# Reading a nanobody interface, mutation by mutation

Our starting design is a 124-residue nanobody modelled against an RNA 2',3'-cyclic phosphodiesterase from the TACK group. Every structure and binding effect here is computed, not measured.

Target sequence: MSIRCFVSFDIEDPMVRTKVEFLQKELLLTHADLRLVNPKAIHLTLLFLGDVEEPLTKEICKVLRGRELASKKIRLEGLGLFPSASRPSVVWLGITYGTEELNAAADRVASLLKPFGFAPDERGFQAHVTIARVKSGRNRERLVEKVRELSKEPIGEVTTSPARLKKSILTPKGPVYETLCEAEQ

Starting nanobody: QVQLQESGGGLVQTGGSLRLSCKASGRTFRYYTMAWSRQAPGKQREFVASIEWDDGSTYYSGSVKGRFTVSRDNAKETVYLQMNDLKPEDSAVYYCAATRGAFFAPYDAQYAYWGRGTQVTVSS

Predicted structure:
């Protein structure tokens, strides 16, 4: 049985979660077609694995280790859009402090999981925290303008979890995440 | 994975022109929004201009709008900054930067990738 997996640093700070709720409420006022990420489930993805056979997840957990995968102190600041402002599909929080260490963590995970056949996105790693997905072009210009306005709001500094292997379960209310293991130091 | 190398800096007189280039190497340059920032001695780094990857939309700081033009050539994996009507206050180290998507921040943001910079000096 295959399960949808990724490796991430999780963000569990209550003050940051409250700030994300504020930002998401402001985004909803644009009346853009949005699916919000549950603030209790926000995270910084290091590598998407896609569909993984369940027994293989145990082998991945055995190799997921190293000092680069320990908790990170980061500053969340600014807002962004993927793939672009003209075609937004993801609204995300940026990282303005800690990016070098996050890049090193992503490289470590990619190196550790390469023998299992997992490869990084060819577009390159960029640390970010998704807070909403854009489901259509409805009110796209209003959305983009609001994102620019909200980018000036302070968000916060946080210490993440260590890197974790996550399982994604799609439900009618959106994805739910379960931690399969946490990287050893 | 993207490495950035600026060139084209130098000494120029007030009122003159200079064209900076930034050569990118690495994967899929066409997916990166490119930016120019500058830092004068004793000052904080400040945003100058940016150009979005997909539709080429440009953005300028107020101090350079109307005088500077940013452009890109995806086939050459290069971004340019044409600087006209240069003033002594434009003297700085100019940095090329890159990020995926569109990113907005309240001050000079940390882009995912930065070049080493090129010196521009405008004499009176």
């Amino acid at each position: 049985m295959s399960i949808r997996c990724f490796v991430s640093f999780d963000i569990e700070d209550p003050m940051v979660r409250t700030k994300v709720e504020f930002l998401q409420k402001e985004l909803l006022l644009t009346h853009a077609d949005l699916r919000l990420v549950n603030p209790k489930a926000i995270h910084l993805t290091l590598l998407f694995l896609g569909d993984v056979e369940e027994p293989l997840t145990k082998e991945i957990c055995k190799v997921l280790r190293g000092r680069e995968l320990a908790s990170k102190k980061i500053r969340l600041e600014g807002l962004g859009l993927f793939p672009s402002a003209s075609r937004p599909s993801v609204v995300w929080l940026g990282i303005t402090y800690g990016t070098e260490e996050l890049n090193a963590a992503a490289d470590r995970v990619a190196s550790l999981l390469k023998p299992f056949g997992f490869a990084p996105d060819e577009r390159g790693f960029q640390a970010h925290v998704t807070i909403a997905r854009v489901k259509s072009g409805r009110n796209r210009e209003r959305l983009v303008e609001k994102v620019r306005e909200l980018s000036k709001e302070p968000i916060g500094e946080v210490t993440t979890s260590p890197a974790r292997l996550k399982k994604s379960i799609l439900t009618p209310k959106g994805p739910v995440y379960e931690t399969l293991c946490e990287a050893e130091q | 994975q993207v490495q950035l190398q600026e060139s084209g800096g130098g000494l120029v007189q007030t009122g003159g022109s200079l064209r900076l280039s930034c050569k990118a190497s690495g994967r899929t340059f066409r997916y990166y929004t490119m930016a120019w920032s500058r830092q004068a001695p004793g000052k904080q780094r400040e945003f100058v201009a940016s150009i979005e990857w997909d539709d080429g939309s440009t953005y300028y700081s107020g101090s350079v709008k109307g005088r500077f033009t940013v452009s890109r050539d995806n086939a050459k994996e290069t971004v340019y900054l044409q600087m006209n009507d240069l003033k002594p206050e434009d003297s700085a180290v100019y940095y090329c930067a890159a990020t995926r998507g569109a990113f907005f921040a309240p001050y000079d943001a940390q882009y995912a990738y930065w070049g080493r910079g090129t010196q521009v000096t405008v004499s009176s």

Numbering runs sequentially along each chain, without an antibody scheme. Mutations are always in the binder, and target residues are labelled as such.

CDR3 makes most of the contacts. Its A102 and F104 form backbone hydrogen bonds with target strand residues L81 and L79, while F103 rests on target W92. CDR1 meets target R123, and CDR2 meets the target loop from P83 to S86. This design is our first reference, and each mutant is built from and compared with the reference of the moment.

## R100E and Q110L

R100 hydrogen-bonds to target G124 and Q126, close to the like-charged target R123. Q110 has no consistent contact. Weaker or stronger: the binder with both mutations?

Prediction: Much weaker. No reliable pose emerges. Relieving the repulsion may not repay the loss of arginine's contacts, though Q110L could also contribute.

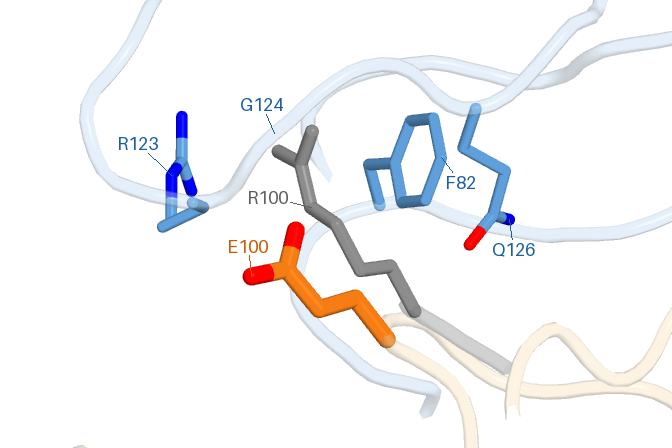
R100E near target F82, R123, G124 and Q126, with the old side chain gray, the new one orange and target residues blue. Here and below, any dashes link polar atoms that lie close in one sampled model; only those that persist from model to model count as bonds in the text.

## Y31W and Y107R

Y31 lies against target R123, and Y107 hydrogen-bonds to target E77. Do these mutations compromise binding?

Prediction: No, binding is intact, at about the same level. W31 still meets target R123, while R107 forms a salt bridge with target E77 and touches target T96. These seem to be even trades, and the reference stands.

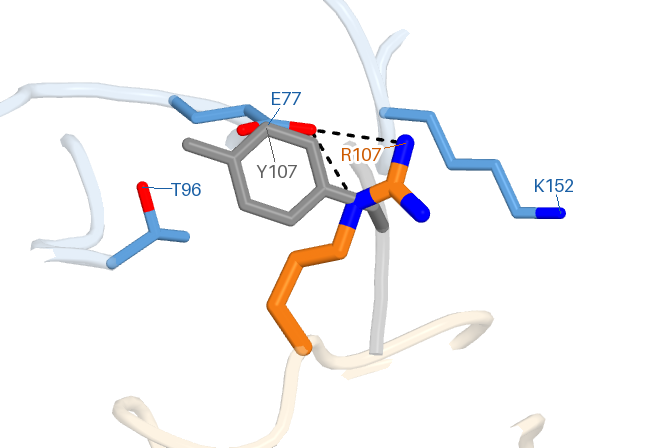
Y107R with target E77, T96 and K152, the old binder overlaid on the new pose.

## G101D

G101 grazes target L81, F82 and P83. Could you say whether aspartate is a favourable change here?

Prediction: No, highly unfavourable. The model finds no convincing placement. Probably a charged side chain fits poorly against this tight, nonpolar stretch.

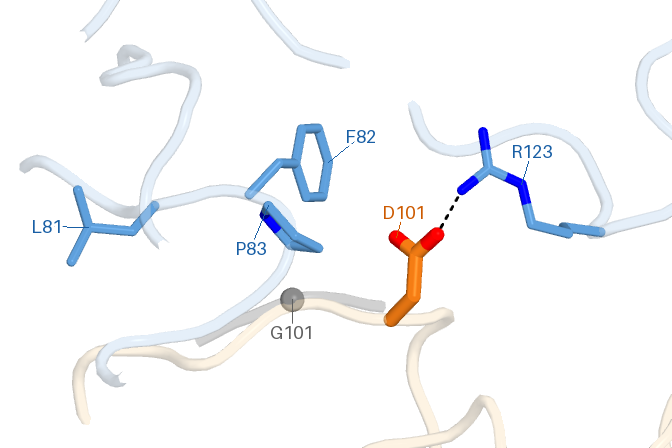
G101D beside target L81, F82, P83 and R123.

## A102S

A102 pairs its backbone with target L81 and touches target A85. Is binding better with serine, or not?

Prediction: Better, yes. S102 keeps those contacts, reaches target S84 and hydrogen-bonds to the backbone of target A85. A small hydroxyl seems to satisfy the loop without crowding it. This mutant becomes the reference.

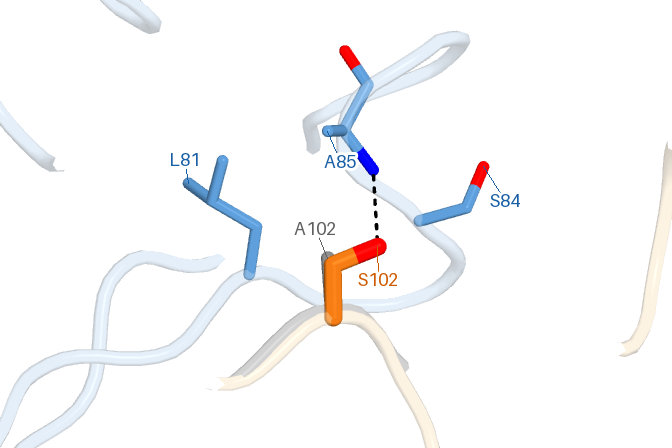
A102S with target L81, S84 and A85.

## F104W and Y113T

F104 sits against target V147 and R148 and bonds to the target L79 backbone. Y113 touches target N103 and bonds to the target F125 backbone. With both replaced, would binding get stronger?

Prediction: Yes, it would. W104 gives up the backbone bond but adds target L81 and A85, while T113 falls out of contact. Elsewhere, Y59 reaches target R148 and R100 forms a salt bridge with target D121. The larger ring may fill the space between strand and helix better, although neither mutation is tested alone. Both enter the reference.

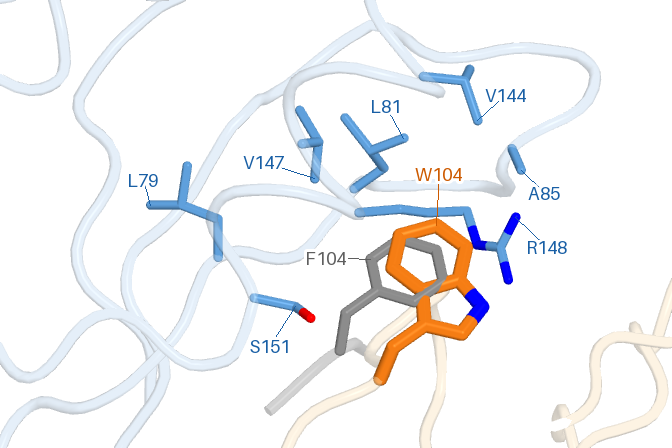
F104W among target L79, L81, A85, V144, V147, R148 and S151.

## W104F and Q110F

W104 spans target L81, A85, V147 and R148, while Q110 still lacks a regular partner. Do two phenylalanines weaken or strengthen binding?

Prediction: They weaken it greatly, leaving no trustworthy pose. Earlier designs accommodate F104, so the smaller ring alone is an incomplete explanation.

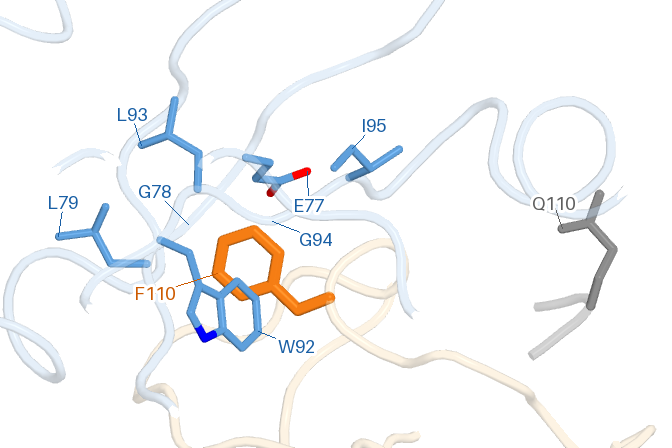
Q110F overlaid on the earlier pose, near target E77, G78, L79 and W92 through I95.

## D54W

D54 hydrogen-bonds to target S84 and S86 and forms a salt bridge with target R87. Weaker or stronger with tryptophan?

Prediction: Far weaker. The complex no longer settles into a clear arrangement. A bulky ring probably suits this polar loop poorly.

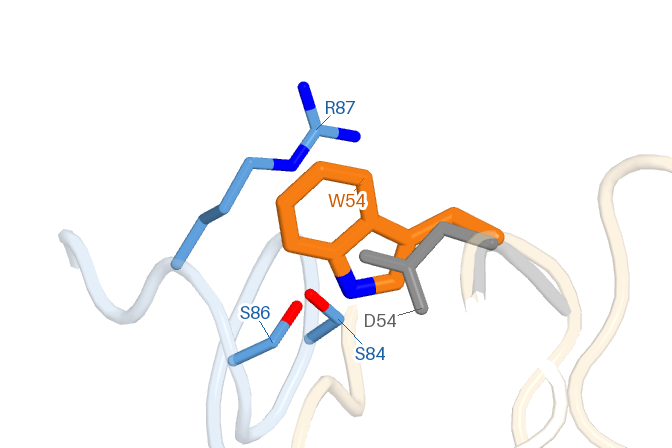
D54W overlaid on the earlier pose, beside target S84, S86 and R87.

## Y59H and D108E

Y59 leans on target R148, and D108 just brushes target T96. Tell me if these mutations compromise binding.

Prediction: Yes, binding is compromised. H59 only skims target R148, E108 finds no lasting partner, and the R100 salt bridge disappears. Histidine may offer arginine too little ring surface, but the two effects cannot be separated.

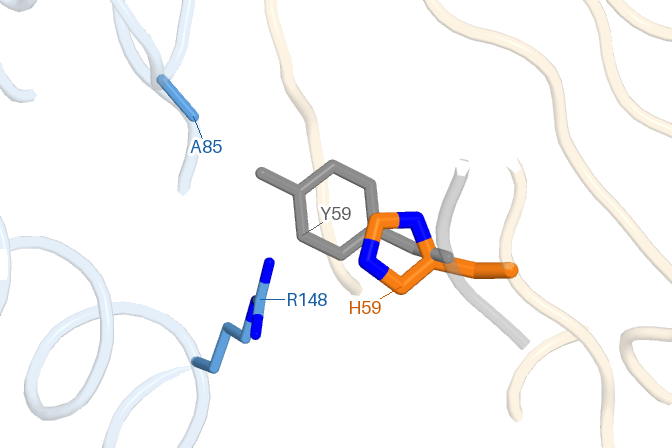
Y59H near target A85 and R148.

## R100G and S102D

R100 engages target D121, R123, G124 and Q126. S102 bonds to the backbones of target L81 and A85. Is this pair of changes favourable?

Prediction: No, strongly unfavourable. No dependable pose remains. Glycine removes a well-connected side chain, and aspartate cannot donate serine's hydrogen bond, so either could be responsible.

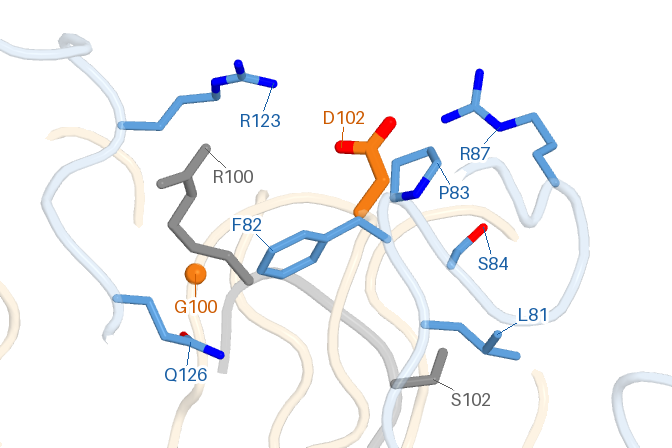
S102D and R100G overlaid on the earlier pose, with target L81 through S84, R87, R123 and Q126.

## S102G and P106V

S102 holds target L81 and A85, while P106 lightly contacts target E77 and T96. Is binding better afterwards, or not?

Prediction: Not; it is much worse, and the placement is uncertain. Gaining a glycine while losing a proline may leave CDR3 too flexible.

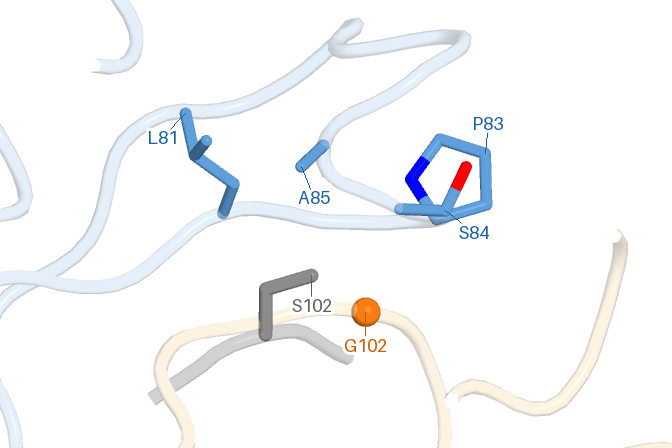
S102G near target L81, P83, S84 and A85.

## Y32S and A105D

Y32 hydrogen-bonds to the target R123 backbone, and A105 grazes target G78 and S151. If the binder carried these mutations, would binding strengthen?

Prediction: No, it would weaken sharply. The model cannot place it reliably. Serine may be too short to replace tyrosine, and aspartate may crowd the target strand.

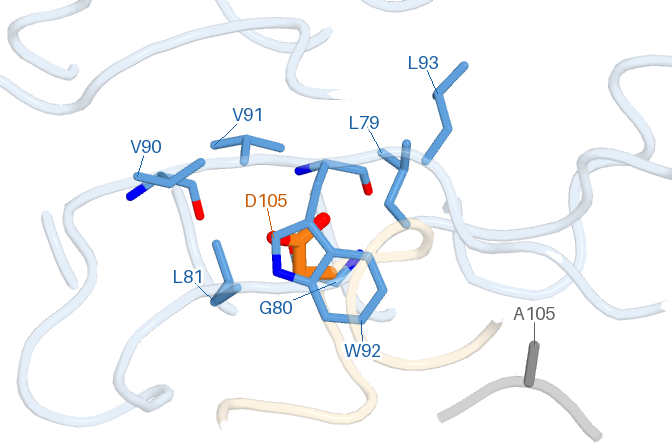
A105D overlaid on the earlier pose, with target L79 through L81 and V90 through L93.

## Y31K and A105V

Y31 rests on target R123, and A105 sits just within reach of target G78 and S151. Does this pair weaken or strengthen binding?

Prediction: It weakens it severely, with no credible pose. Lysine brings positive charge toward an arginine, and branched valine may not fit where alanine does.

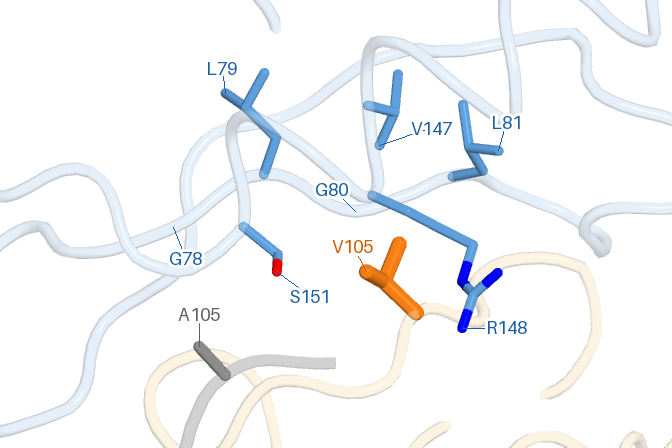
A105V overlaid on the earlier pose, with target G78 through L81, V147, R148 and S151.

## E52D and A105G

E52 hydrogen-bonds to the target A85 backbone, and A105 makes its faint contacts with target G78 and S151. Weaker or stronger with both shortened?

Prediction: Weaker. D52 loses the bond and only brushes target S84. G105 stays in light contact, and W104 gains a backbone bond to target L79. Aspartate may lack the reach, or glycine may loosen the loop.

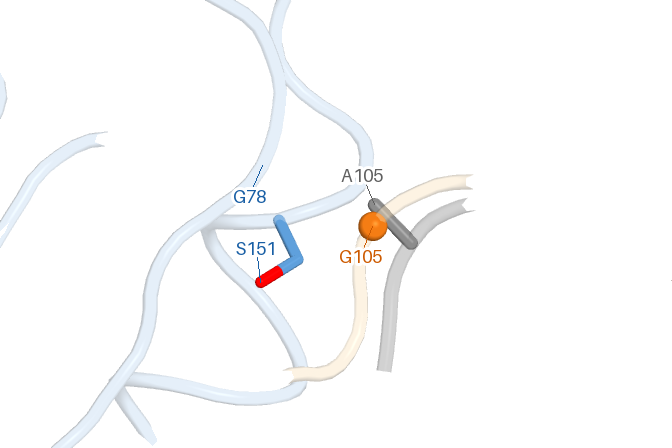
A105G beside target G78 and S151.

## D54S and Q110F

D54 engages target S84, S86 and R87, whereas Q110 has no stable contact. Do these mutations compromise binding?

Prediction: They don't; they strengthen it. The pose shifts, with S54 hydrogen-bonding to target S86 and F110 settling against target W92, G94, I95 and T96. Y31 and W53 lose their contacts, while Y59 bonds to target K152.

Covering that strand surface with a ring plausibly helps. Yet Q110F fared badly alongside W104F, so context seems to matter, and D54S may share the credit. This is the new reference.

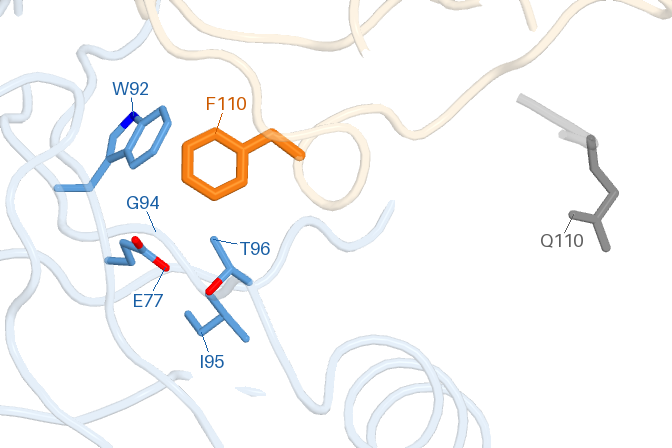
Q110F with target E77, W92, G94, I95 and T96, the old binder overlaid on the new pose.

## R30K and Y32I

R30 has no persistent contact, and Y32 now lies against target P83 and S84. Would you call these changes favourable?

Prediction: No, unfavourable. Neither new residue holds the target, the pose moves, and E52 and S54 lose backbone bonds to the target loop. Y31 reaches target E122 and R123, apparently without compensating. Losing the ring at 32 is a plausible cause.

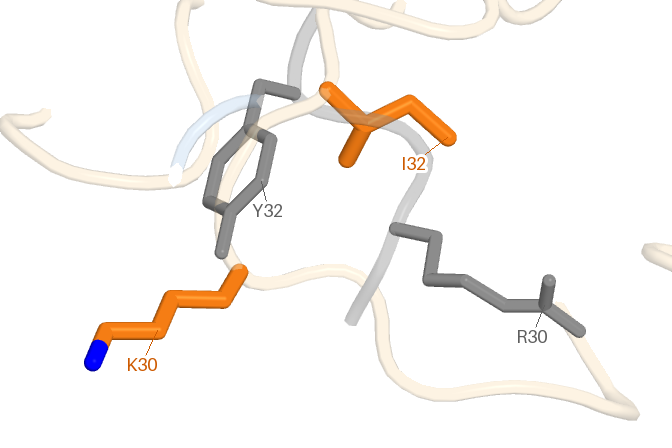
Y32I and R30K, the old binder overlaid on the new pose, with no target residue close enough to draw.

## G101D in the current reference

G101 still grazes target L81, F82 and P83. In this setting, is binding better with aspartate, or not?

Prediction: Not; it is far worse, again without a reliable pose. The same result in two backgrounds suggests little tolerance here for added bulk or charge.

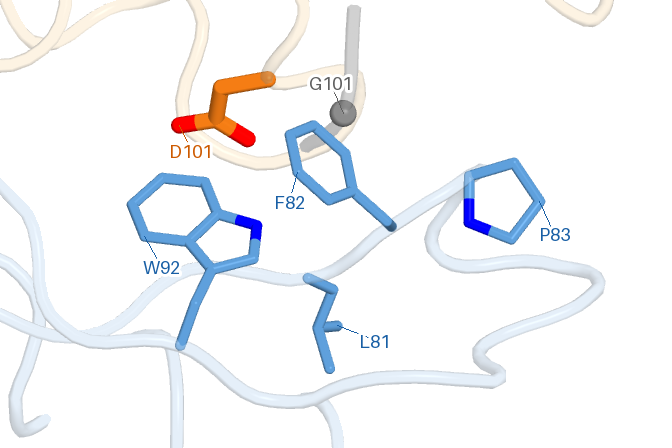
G101D beside target L81, F82, P83 and W92.

## Y107T

Y107 touches target E77, T96 and K152, hydrogen-bonding to the glutamate and to the lysine's backbone. Would threonine make binding stronger?

Prediction: No, much weaker. T107 loses contact, the binder shifts, and E52 and S54 release their backbone bonds to the target loop. Since arginine was tolerated earlier, reach may matter more than aromaticity.

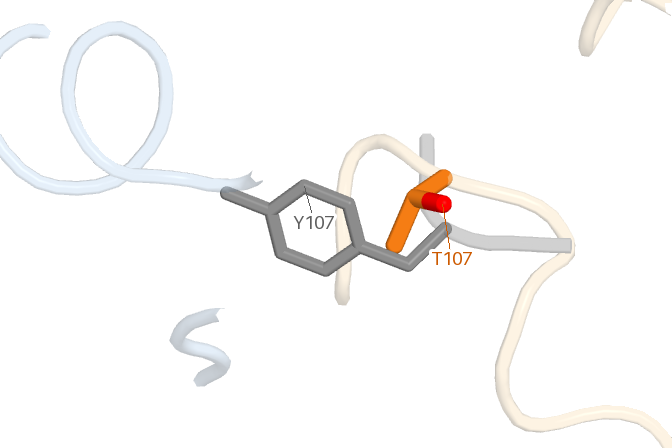
Y107T, the old binder overlaid on the new pose, with no target residue close enough to draw.

## The final design

The best design carries D54S, A102S, F104W, Q110F and Y113T. It is predicted to bind far better than the start, with a confidently modelled interface.

Final nanobody: QVQLQESGGGLVQTGGSLRLSCKASGRTFRYYTMAWSRQAPGKQREFVASIEWSDGSTYYSGSVKGRFTVSRDNAKETVYLQMNDLKPEDSAVYYCAATRGSFWAPYDAFYATWGRGTQVTVSS

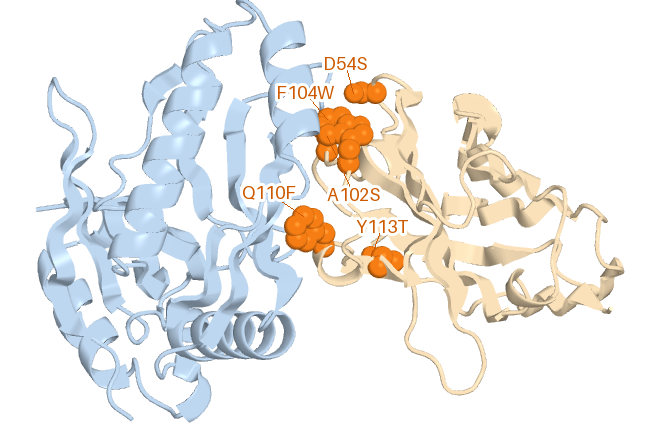
The final complex, with the target pale blue, the binder pale orange and side chains that differ from the start as orange spheres.

## What does this target want?

The predictions favor a CDR3 that follows the target strand around L81, with glycine at 101 and serine at 102 to bond with the target A85 backbone. They favor aromatic rings nearby: F103 on target W92, W104 between target L81 and the helix bearing V144 and R148, and F110 across target W92 through T96. Position 107 appears to need a long hydrogen-bond donor for target E77.

Less certainly, because the evidence comes from paired mutations, they favor keeping Y32, E52, Y59, R100, A105 and P106, with serine at 54 facing target S86. They argue against aspartate at 101, tryptophan at 54 and a short side chain at 107, and suggest caution with extra charge, bulk or flexibility at 102 and 105.